Nanobody mutations at the surface of a plant small heat shock protein

A serine on a strand of the target sits at the heart of this site, hydrogen-bonded to both CDR1 and CDR3 of the starting nanobody. The target is the sHSP domain of the mitochondrial 26.5 kDa heat shock protein of Arabidopsis thaliana. All structures and binding effects here are computed, and none is measured.

Target sequence: IFDNFNVNPFQLMGQVKEQDDCYKLRYEVPGLTKEDVKITVNDGILTIKGDHKAEEEKGSPEEDEYWSSKSYGYYNTSLSLPDDAKVEDIKAELKNGVLNLVIPRTEKPKKNVQEISVE

Starting binder: EVQLVESGGGLVKPGGSLRLSCAASGFTISKYRMAWFRQAPGKEREFVSAIGRKGGTLYADSVKGRFTISRDNAKNSLYLQMNSLRAEDTAVYYCAATDRALVFLQDPNSWDYWGQGTLVTVSS

Backbone model:
């Protein structure tokens, strides 16, 4: 039995788009399913972890050529969220190897402008 | 003028400890995100640890449990306590700061201000 073990911590480099009402993040995560990905927010830091394990087995134990192997990939990336991020409303979708996050923004304080009448 | 000045590097045996300091001037660190990065010879600059404006911390997996980031707002200084040092921790350590709204913490390009670095060598 041969076990192949490859530990490569990868940093995911996201694409970010800032819009008036949200931030959109896009990460390419080929080979991961939604069960492989964990997204957490702690103290204003959003962390994306992806853990993908593959086990291969060839033959059966009763055959002359039986073996097994393990391999896995690991992703760990973090970003510091803006102060106006609505953490409780963050939505994430993993589709076709692309992880998309939408981070809604709070309403910005309005400037108070008064017009003074001329008499 | 914004300045970051690292100190506290040196030669230490494996298993030893060092405390790095980063003195900031020209801005108030409490309004900034702060980080430590390191660069070993022939390697790209890599993330070590970060601390947010409100005290949230992040550590690279390779240093978690061994390194502790902290800051002292009264002294306008950032610290890195490094314990259980290993040969692979040998690098020039850099202090970094940014006031950007959204920061990819592990990306050096997300950080606007950098110190000159302090060398840490872990060797017998």
């Amino acid at each position: 039995i041969f076990d192949n073990f490859n530990v490569n911590p990868f940093q995911l480099m996201g694409q970010v788009k800032e819009q008036d009402d949200c931030y959109k993040l896009r990460y390419e995560v080929p080979g991961l399913t939604k069960e492989d990905v964990k997204i957490t927010v702690n103290d204003g830091i959003l962390t994306i972890k992806g853990d993908h394990k593959a086990e291969e087995e060839k033959g059966s134990p009763e055959e002359d050529e039986y073996w097994s192997s393990k391999s896995y990939g690991y992703y760990n990336t973090s970003l510091s969220l803006p102060d106006d991020a609505k953490v409780e409303d963050i939505k994430a979708e993993l589709k076709n190897g692309v992880l998309n996050l939408v981070i809604p923004r709070t309403e910005k304080p309005k400037k108070n402008v008064q017009e003074i009448s001329v008499e | 003028e914004v300045q970051l000045v690292e100190s506290g590097g040196g030669l230490v045996k494996p298993g030893g400890s060092l405390r790095l300091s980063c003195a900031a001037s020209g801005f108030t660190i409490s309004k900034y995100r702060m980080a430590w990065f390191r660069q070993a010879p022939g390697k790209e600059r890599e993330f070590v640890s970060a601390i947010g404006r409100k005290g949230g911390t992040l550590y690279a997996d390779s240093v978690k449990g061994r390194f502790t980031i902290s800051r002292d707002n009264a002294k306008n200084s950032l610290y890195l306590q490094m314990n259980s040092l290993r040969a692979e921790d040998t690098a020039v350590y850099y202090c970094a700061a940014t006031d950007r709204a959204l920061v990819f913490l592990q990306d050096p390009n997300s950080w606007d201000y950098w110190g000159q670095g302090t060398l840490v060598t872990v060797s017998s």

Numbering runs sequentially along each chain and follows no antibody scheme. Every mutation is made in the binder, on the running best, which at first is the starting design.

1. Binder Leu58 in CDR2 rests on target Ser78, and binder Phe104 in CDR3 lies against target Gly14, Val16 and Leu79. Is the L58Q plus F104T variant a poorer binder than the running best? Prediction: Yes, a far poorer one, and both mutations are dropped. The variant cannot be placed reliably on the target, so there are no new contacts to interpret. Losing hydrophobic surface may matter, but neither mutation can be blamed alone.

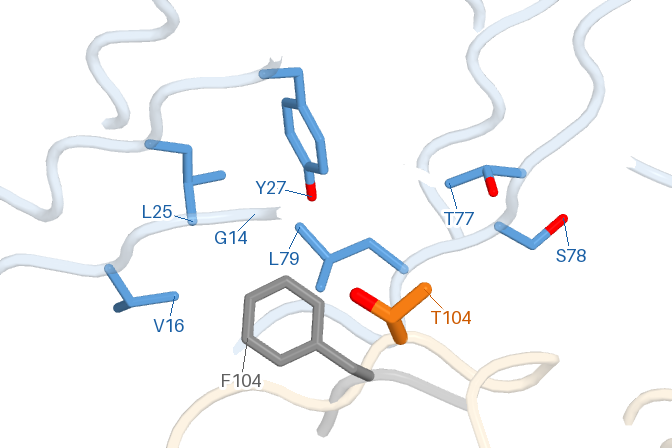
F104T near target Gly14, Val16 and Leu79, with the old side chain gray, the new one orange and target residues blue. Dashes in these pictures mark polar contacts in a single prediction; some don't hold up in repeat predictions, and the text doesn't count them.

2. Binder Leu105 in CDR3 touches target Ile45, Ser78, Leu79 and Ser80, and pairs its backbone with that of Ser78. Is L105M worth synthesizing for tighter binding? Prediction: Probably not; binding looks unchanged, and leucine stays. Methionine keeps the backbone hydrogen bond and the packing on target Ile45, Leu79 and Ser80, suggesting that either hydrophobic side chain can fill this space.

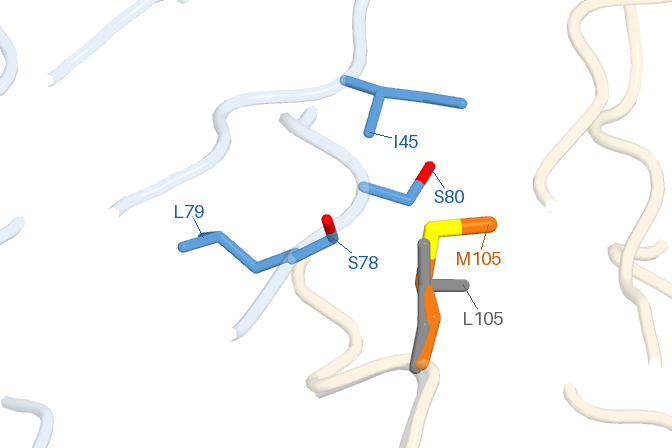
L105M beside target Ile45, Ser78, Leu79 and Ser80.

3. Binder Arg33 in CDR1 lies on target Ser80, hydrogen-bonding to it and to the backbone of target Leu81. How does R33Y change affinity? Prediction: It probably raises it, and R33Y joins the running best. Tyrosine gives up the Ser80 hydrogen bond but keeps the other contacts. Binder Val103 gains packing and a hydrogen bond at that serine, while binder Leu105 loses touch with it. A rigid, neutral ring may suit this uncharged patch better than a flexible, charged chain.

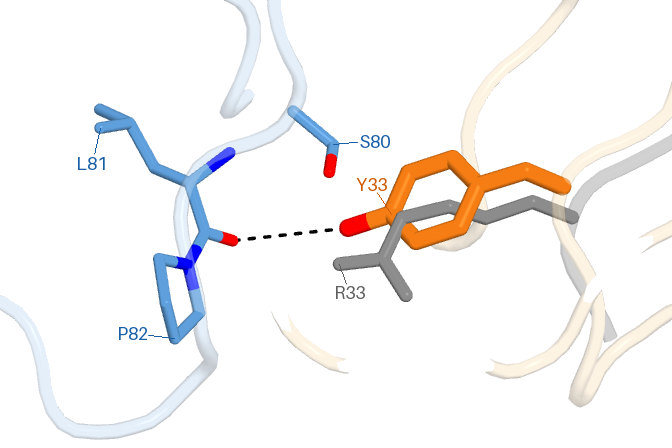
R33Y beside target Ser80, Leu81 and Pro82.

4. Binder Gly52 in CDR2 has no consistent contact with the target. Could you tell me whether G52Y is likely to hurt the interaction? Prediction: Yes, it likely does, so glycine stays. The tyrosine touches target Asp43 and Ile45 and bonds to the Asp43 backbone, but binder Leu105 loses its hold on Ile45. The ring may displace a more useful contact than any it adds.

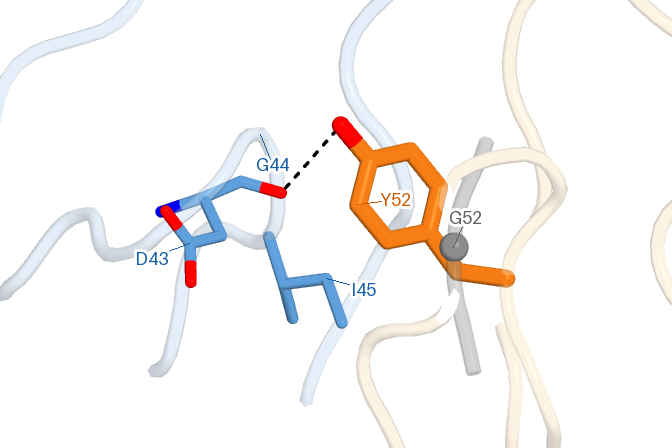
G52Y beside target Asp43, Gly44 and Ile45.

5. Binder Gln106 in CDR3 lies along target Thr77 and Ser78 and hydrogen-bonds to the target backbone at Asn76 and Ser78. Good or bad for binding: Q106Y? Prediction: Very bad, and the mutation is discarded. No dependable bound arrangement emerges, so contacts cannot explain the loss. One possibility is that tyrosine is too large to fit against this strand.

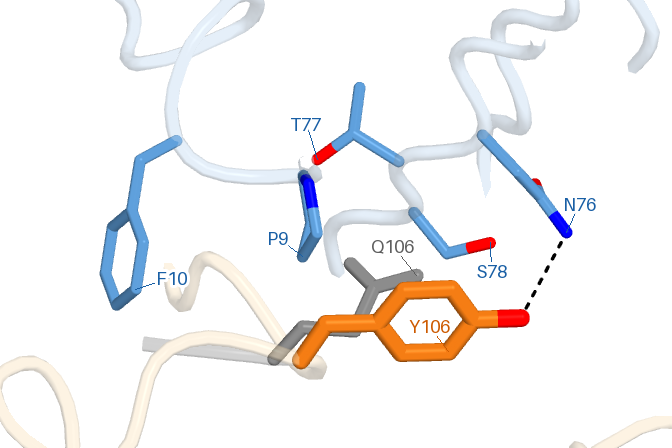
Q106Y near target Phe10, Asn76, Thr77 and Ser78.

6. Binder Thr57 in CDR2 grazes target Ile45, while binder Val103 in CDR3 rests on target Ser80 and bonds to it through its backbone. Is the T57V plus V103N variant a poorer binder than the running best? Prediction: No, an equivalent one, and neither mutation is kept. Val57 only brushes target Asn42 and Ile45. Asn103 loses the packing but retains the hydrogen bonds, which suggests that this position works mainly through its backbone.

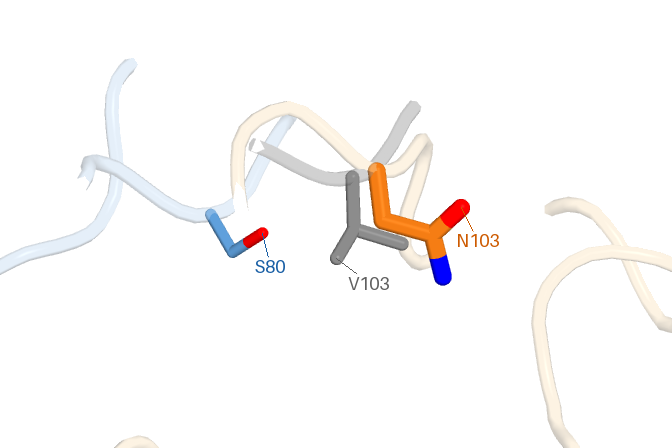
V103N beside target Ser80.

7. In the running best, binder Phe104 contacts target Gly14, Val16 and Tyr27. Is F104P worth synthesizing if the goal is tighter binding? Prediction: Yes, likely well worth it; the gain is large, and F104P is carried forward. Proline trades those contacts for target Leu79. Elsewhere, binder Tyr33 and Arg53 gain hydrogen bonds to the target backbone at Gly44 and Leu81 respectively, and binder Lys54 reaches target Asp43. Proline restricts backbone motion, so it may hold CDR3 in a shape that fits the strand and lets the other loops settle.

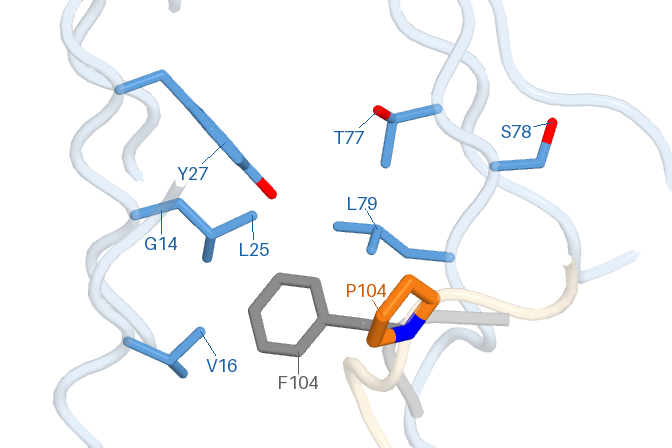
F104P among target Gly14, Val16, Tyr27 and Leu79.

8. Binder Leu58 still leans on target Ser78. How does L58V change affinity? Prediction: It probably leaves it unchanged, and leucine is retained. Valine reaches the same serine, while contacts elsewhere are both gained and lost. A smaller aliphatic side chain appears sufficient in this setting.

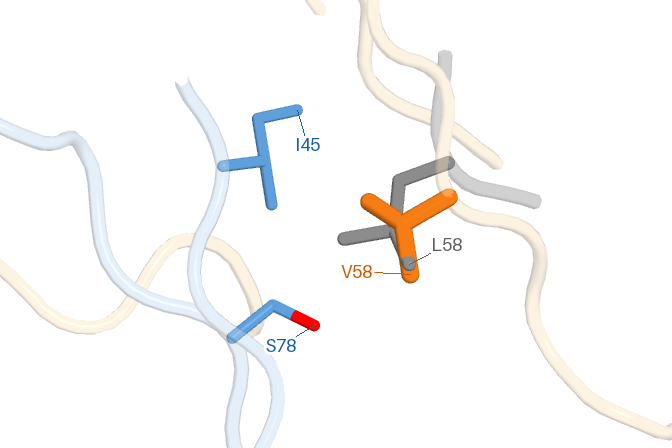
L58V near target Ile45 and Ser78.

9. Binder Leu102 in CDR3 nestles among target Val16, Tyr23, Leu25 and Pro82, its backbone bonded to target Ser80. Is L102I likely to hurt the interaction? Prediction: No, the interaction probably stays the same, as does the running best. Isoleucine reproduces all these contacts, so this hydrophobic patch seems to accept either branching pattern.

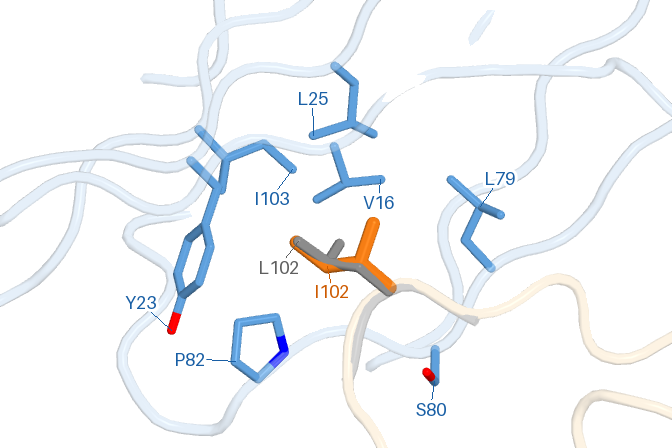
L102I among target Val16, Tyr23, Leu25, Ser80 and Pro82.

10. Binder Tyr33 touches target Gly44 and Ser80 and bonds to the target backbone at Gly44 and Leu81. Binder Gln106 now touches target Phe10 and Ser78, bonding to the latter's backbone. Good or bad for binding: Y33H with Q106T? Prediction: Neither, and the pair is set aside. His33 lies on target Ser80 and hydrogen-bonds to it, while Thr106 keeps only target Phe10. Another polar ring may be able to stand in for tyrosine, though the separate effects are unknown.

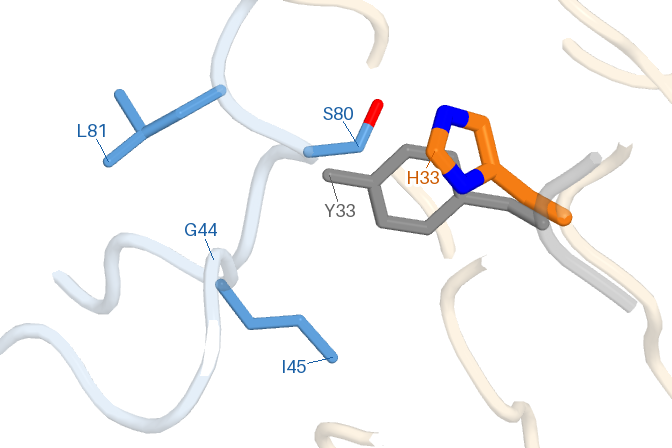
Y33H beside target Gly44, Ser80 and Leu81.

11. Binder Gln106 has the same contacts with target Phe10 and Ser78. Is the Q106D variant a poorer binder than the running best? Prediction: No, an equivalent one, and glutamine stays. The shorter aspartate scarcely reaches Phe10 and loses the bond to the Ser78 backbone, implying that glutamine's contacts add little here.

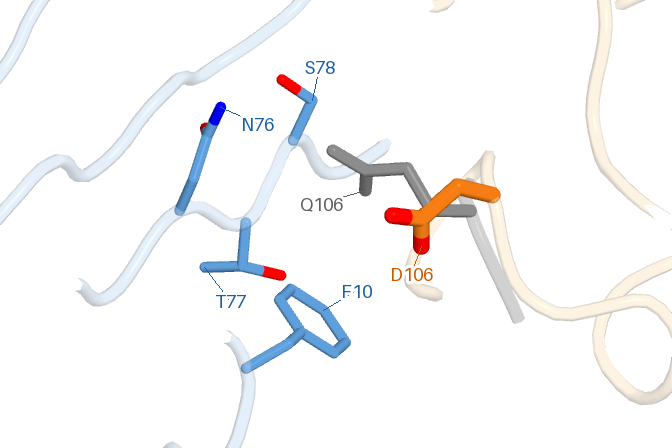
Q106D near target Phe10, Asn76, Thr77 and Ser78.

12. Binder Gly56 in CDR2 makes a backbone-to-backbone hydrogen bond with target Asp43. Is G56V worth synthesizing for tighter binding? Prediction: No, it probably binds worse, and it is dropped. Valine presses on target Asn42 and Asp43 and still bonds to Asp43, but the pairing of the backbones is gone. Binder Tyr33 and Arg53 also lose their bonds to target Leu81. A side chain here may disturb the close approach that glycine allows.

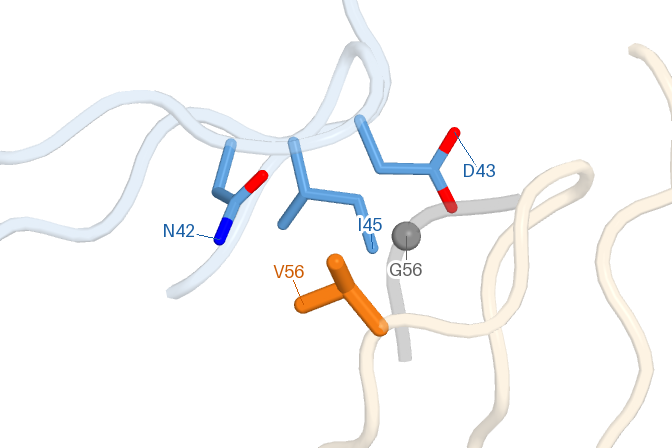
G56V beside target Asn42, Asp43 and Ile45.

13. With binder Gly56 again paired to the backbone of target Asp43, how does G56N change affinity? Prediction: It probably lowers it sharply, so glycine remains. Asparagine bonds to the target backbone at Asn42 and Asp43 and touches target Asp43 and Ile45, yet it too loses the original pairing. As polar and hydrophobic replacements both fare worse, glycine's small size or backbone freedom is probably what counts.

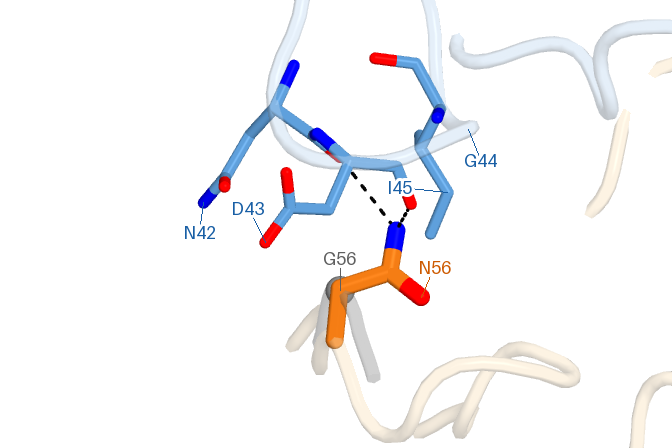
G56N beside target Asn42, Asp43, Gly44 and Ile45.

14. Binder Leu58 sits against target Ser78. Could you say whether L58Y is likely to hurt the interaction? Prediction: Yes, it likely hurts a great deal, and leucine stays. Tyrosine still meets Ser78, but binder Tyr33 and Arg53 lose their bonds to target Gly44 and Leu81 respectively, and binder Lys54 leaves target Asp43. Since valine is tolerated, the ring's bulk may be shifting the neighbouring loops.

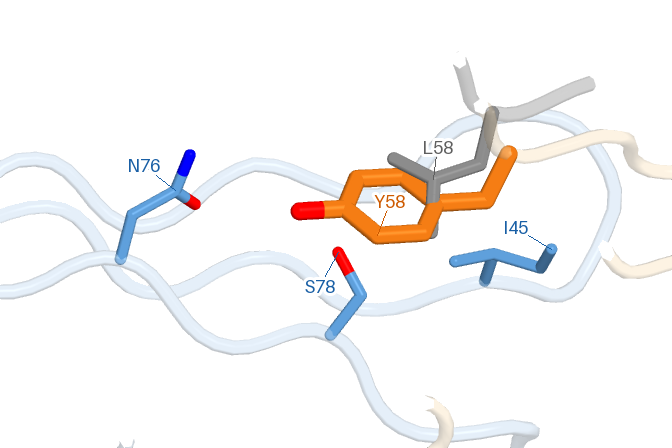
L58Y near target Ile45, Asn76 and Ser78.

15. Binder Gly55 in CDR2 makes only glancing contact with target Asp43. Good or bad for binding: G55K? Prediction: Neither good nor bad, and it is not adopted. Lysine lies against Asp43 without forming a salt bridge. There seems to be room for a side chain here, but a nearby opposite charge brings no evident benefit.

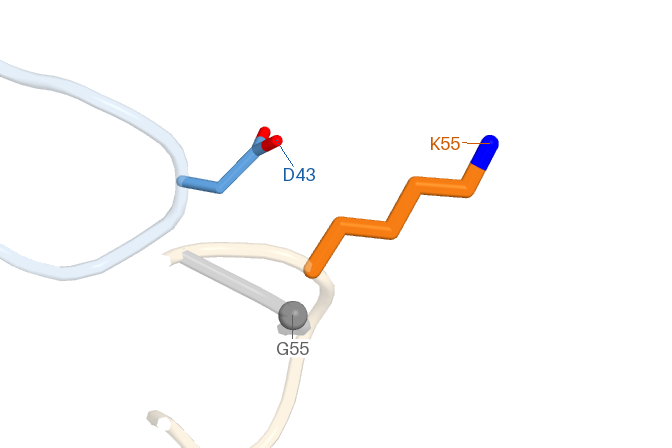
G55K beside target Asp43.

16. Binder Arg53 in CDR2 forms a salt bridge with target Asp83 and bonds to the backbone of target Leu81, while binder Gln106 meets target Phe10 and Ser78. Is the R53K plus Q106H variant a poorer binder than the running best? Prediction: No, an equivalent one, and neither mutation is kept. Lys53 retains just the salt bridge, and His106 just the Phe10 contact. The lost hydrogen bonds appear dispensable, and histidine may fit at position 106 where the larger tyrosine does not.

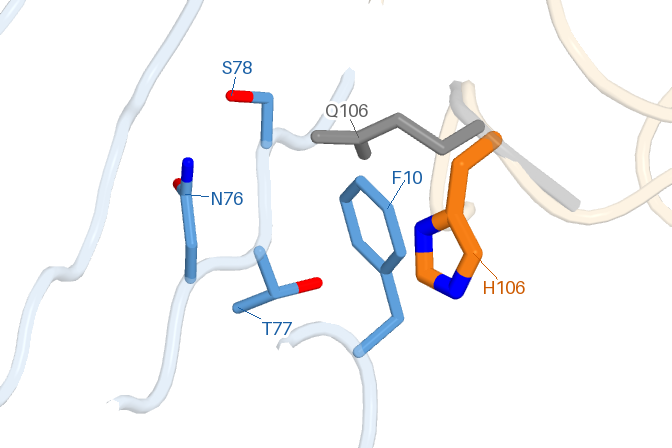
Q106H near target Phe10, Asn76, Thr77 and Ser78.

17. Binder Arg53 engages target Leu81 and Asp83, and its neighbour Lys54 rests on target Asp43. Is the R53Y plus K54R variant worth synthesizing for tighter binding? Prediction: Likely yes, though the gain is slight; both mutations enter the running best. Tyr53 lies against target Asp83 and hydrogen-bonds to it. Arg54 also touches Asp83, takes over the salt bridge and bonds to the backbone of target Pro82. Surrounding the aspartate more fully may explain the gain, which cannot be assigned to either mutation alone.

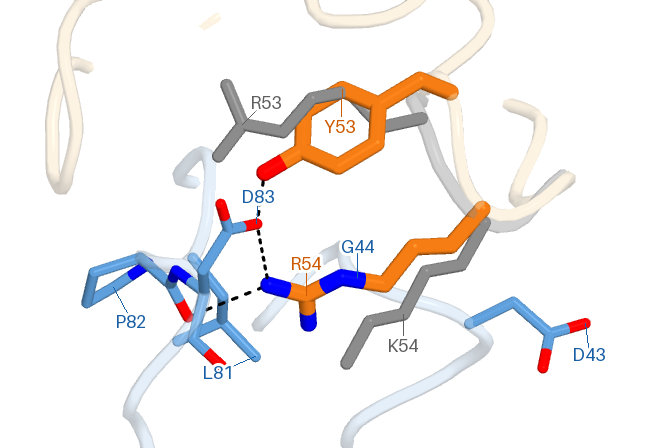
R53Y and K54R near target Asp43, Leu81, Pro82 and Asp83.

18. Binder Leu58 and Gln106 both touch target Ser78, and Gln106 now bonds to the target backbone at Asn76 and Ser78. How does L58V with Q106D change affinity? Prediction: It probably lowers it slightly, so the running best stands. Val58 keeps the Ser78 contact, but Asp106 only skims target Asn76 and Thr77. Each mutation looks neutral alone on the earlier design, so small costs may add up, or the altered CDR2 may make them matter more.

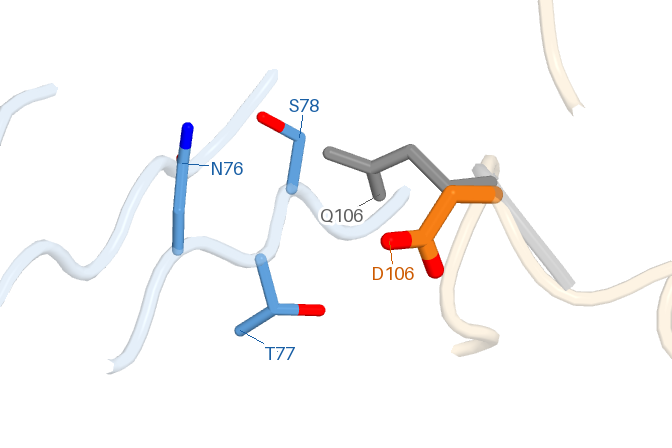
Q106D near target Asn76, Thr77 and Ser78.

The best design overall carries R33Y, R53Y, K54R and F104P. It is predicted to bind far better than the starting nanobody, and its interface is modelled with confidence.

Final binder: EVQLVESGGGLVKPGGSLRLSCAASGFTISKYYMAWFRQAPGKEREFVSAIGYRGGTLYADSVKGRFTISRDNAKNSLYLQMNSLRAEDTAVYYCAATDRALVPLQDPNSWDYWGQGTLVTVSS

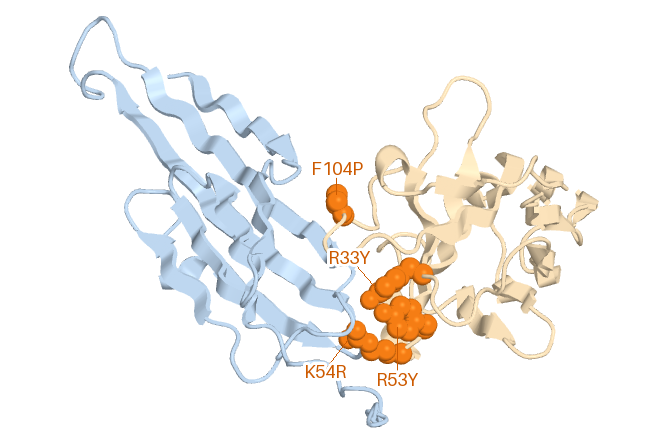
The whole final complex, with the target pale blue, the binder pale orange and the side chains that differ from the start as orange spheres.

What does this target want from a binder? The predictions favor a CDR3 whose backbone pairs with the target strand, through binder positions 102 and 103 at target Ser80 and position 105 at target Ser78. Hydrophobic side chains accompany that pairing: leucine or isoleucine at 102 against target Val16, Tyr23 and Pro82, and leucine or methionine at 105 against target Ile45 and Leu79. Proline at binder position 104 gives the largest predicted gain.

In the other binder loops, the predictions favor tyrosine at 33 over target Ser80, glycine at 56 against the backbone of target Asp43, and a modest aliphatic residue at 58. Tyrosine at 53 with arginine at 54 adds a small advantage around target Asp83. Binder positions 55, 57, 103 and 106 tolerate some change, though valine at 58 with aspartate at 106 carries a slight predicted cost. The predictions argue against tyrosine at 52, 58 or 106, against combining L58Q with F104T, and against replacing binder Gly56, even with a side chain that makes new contacts.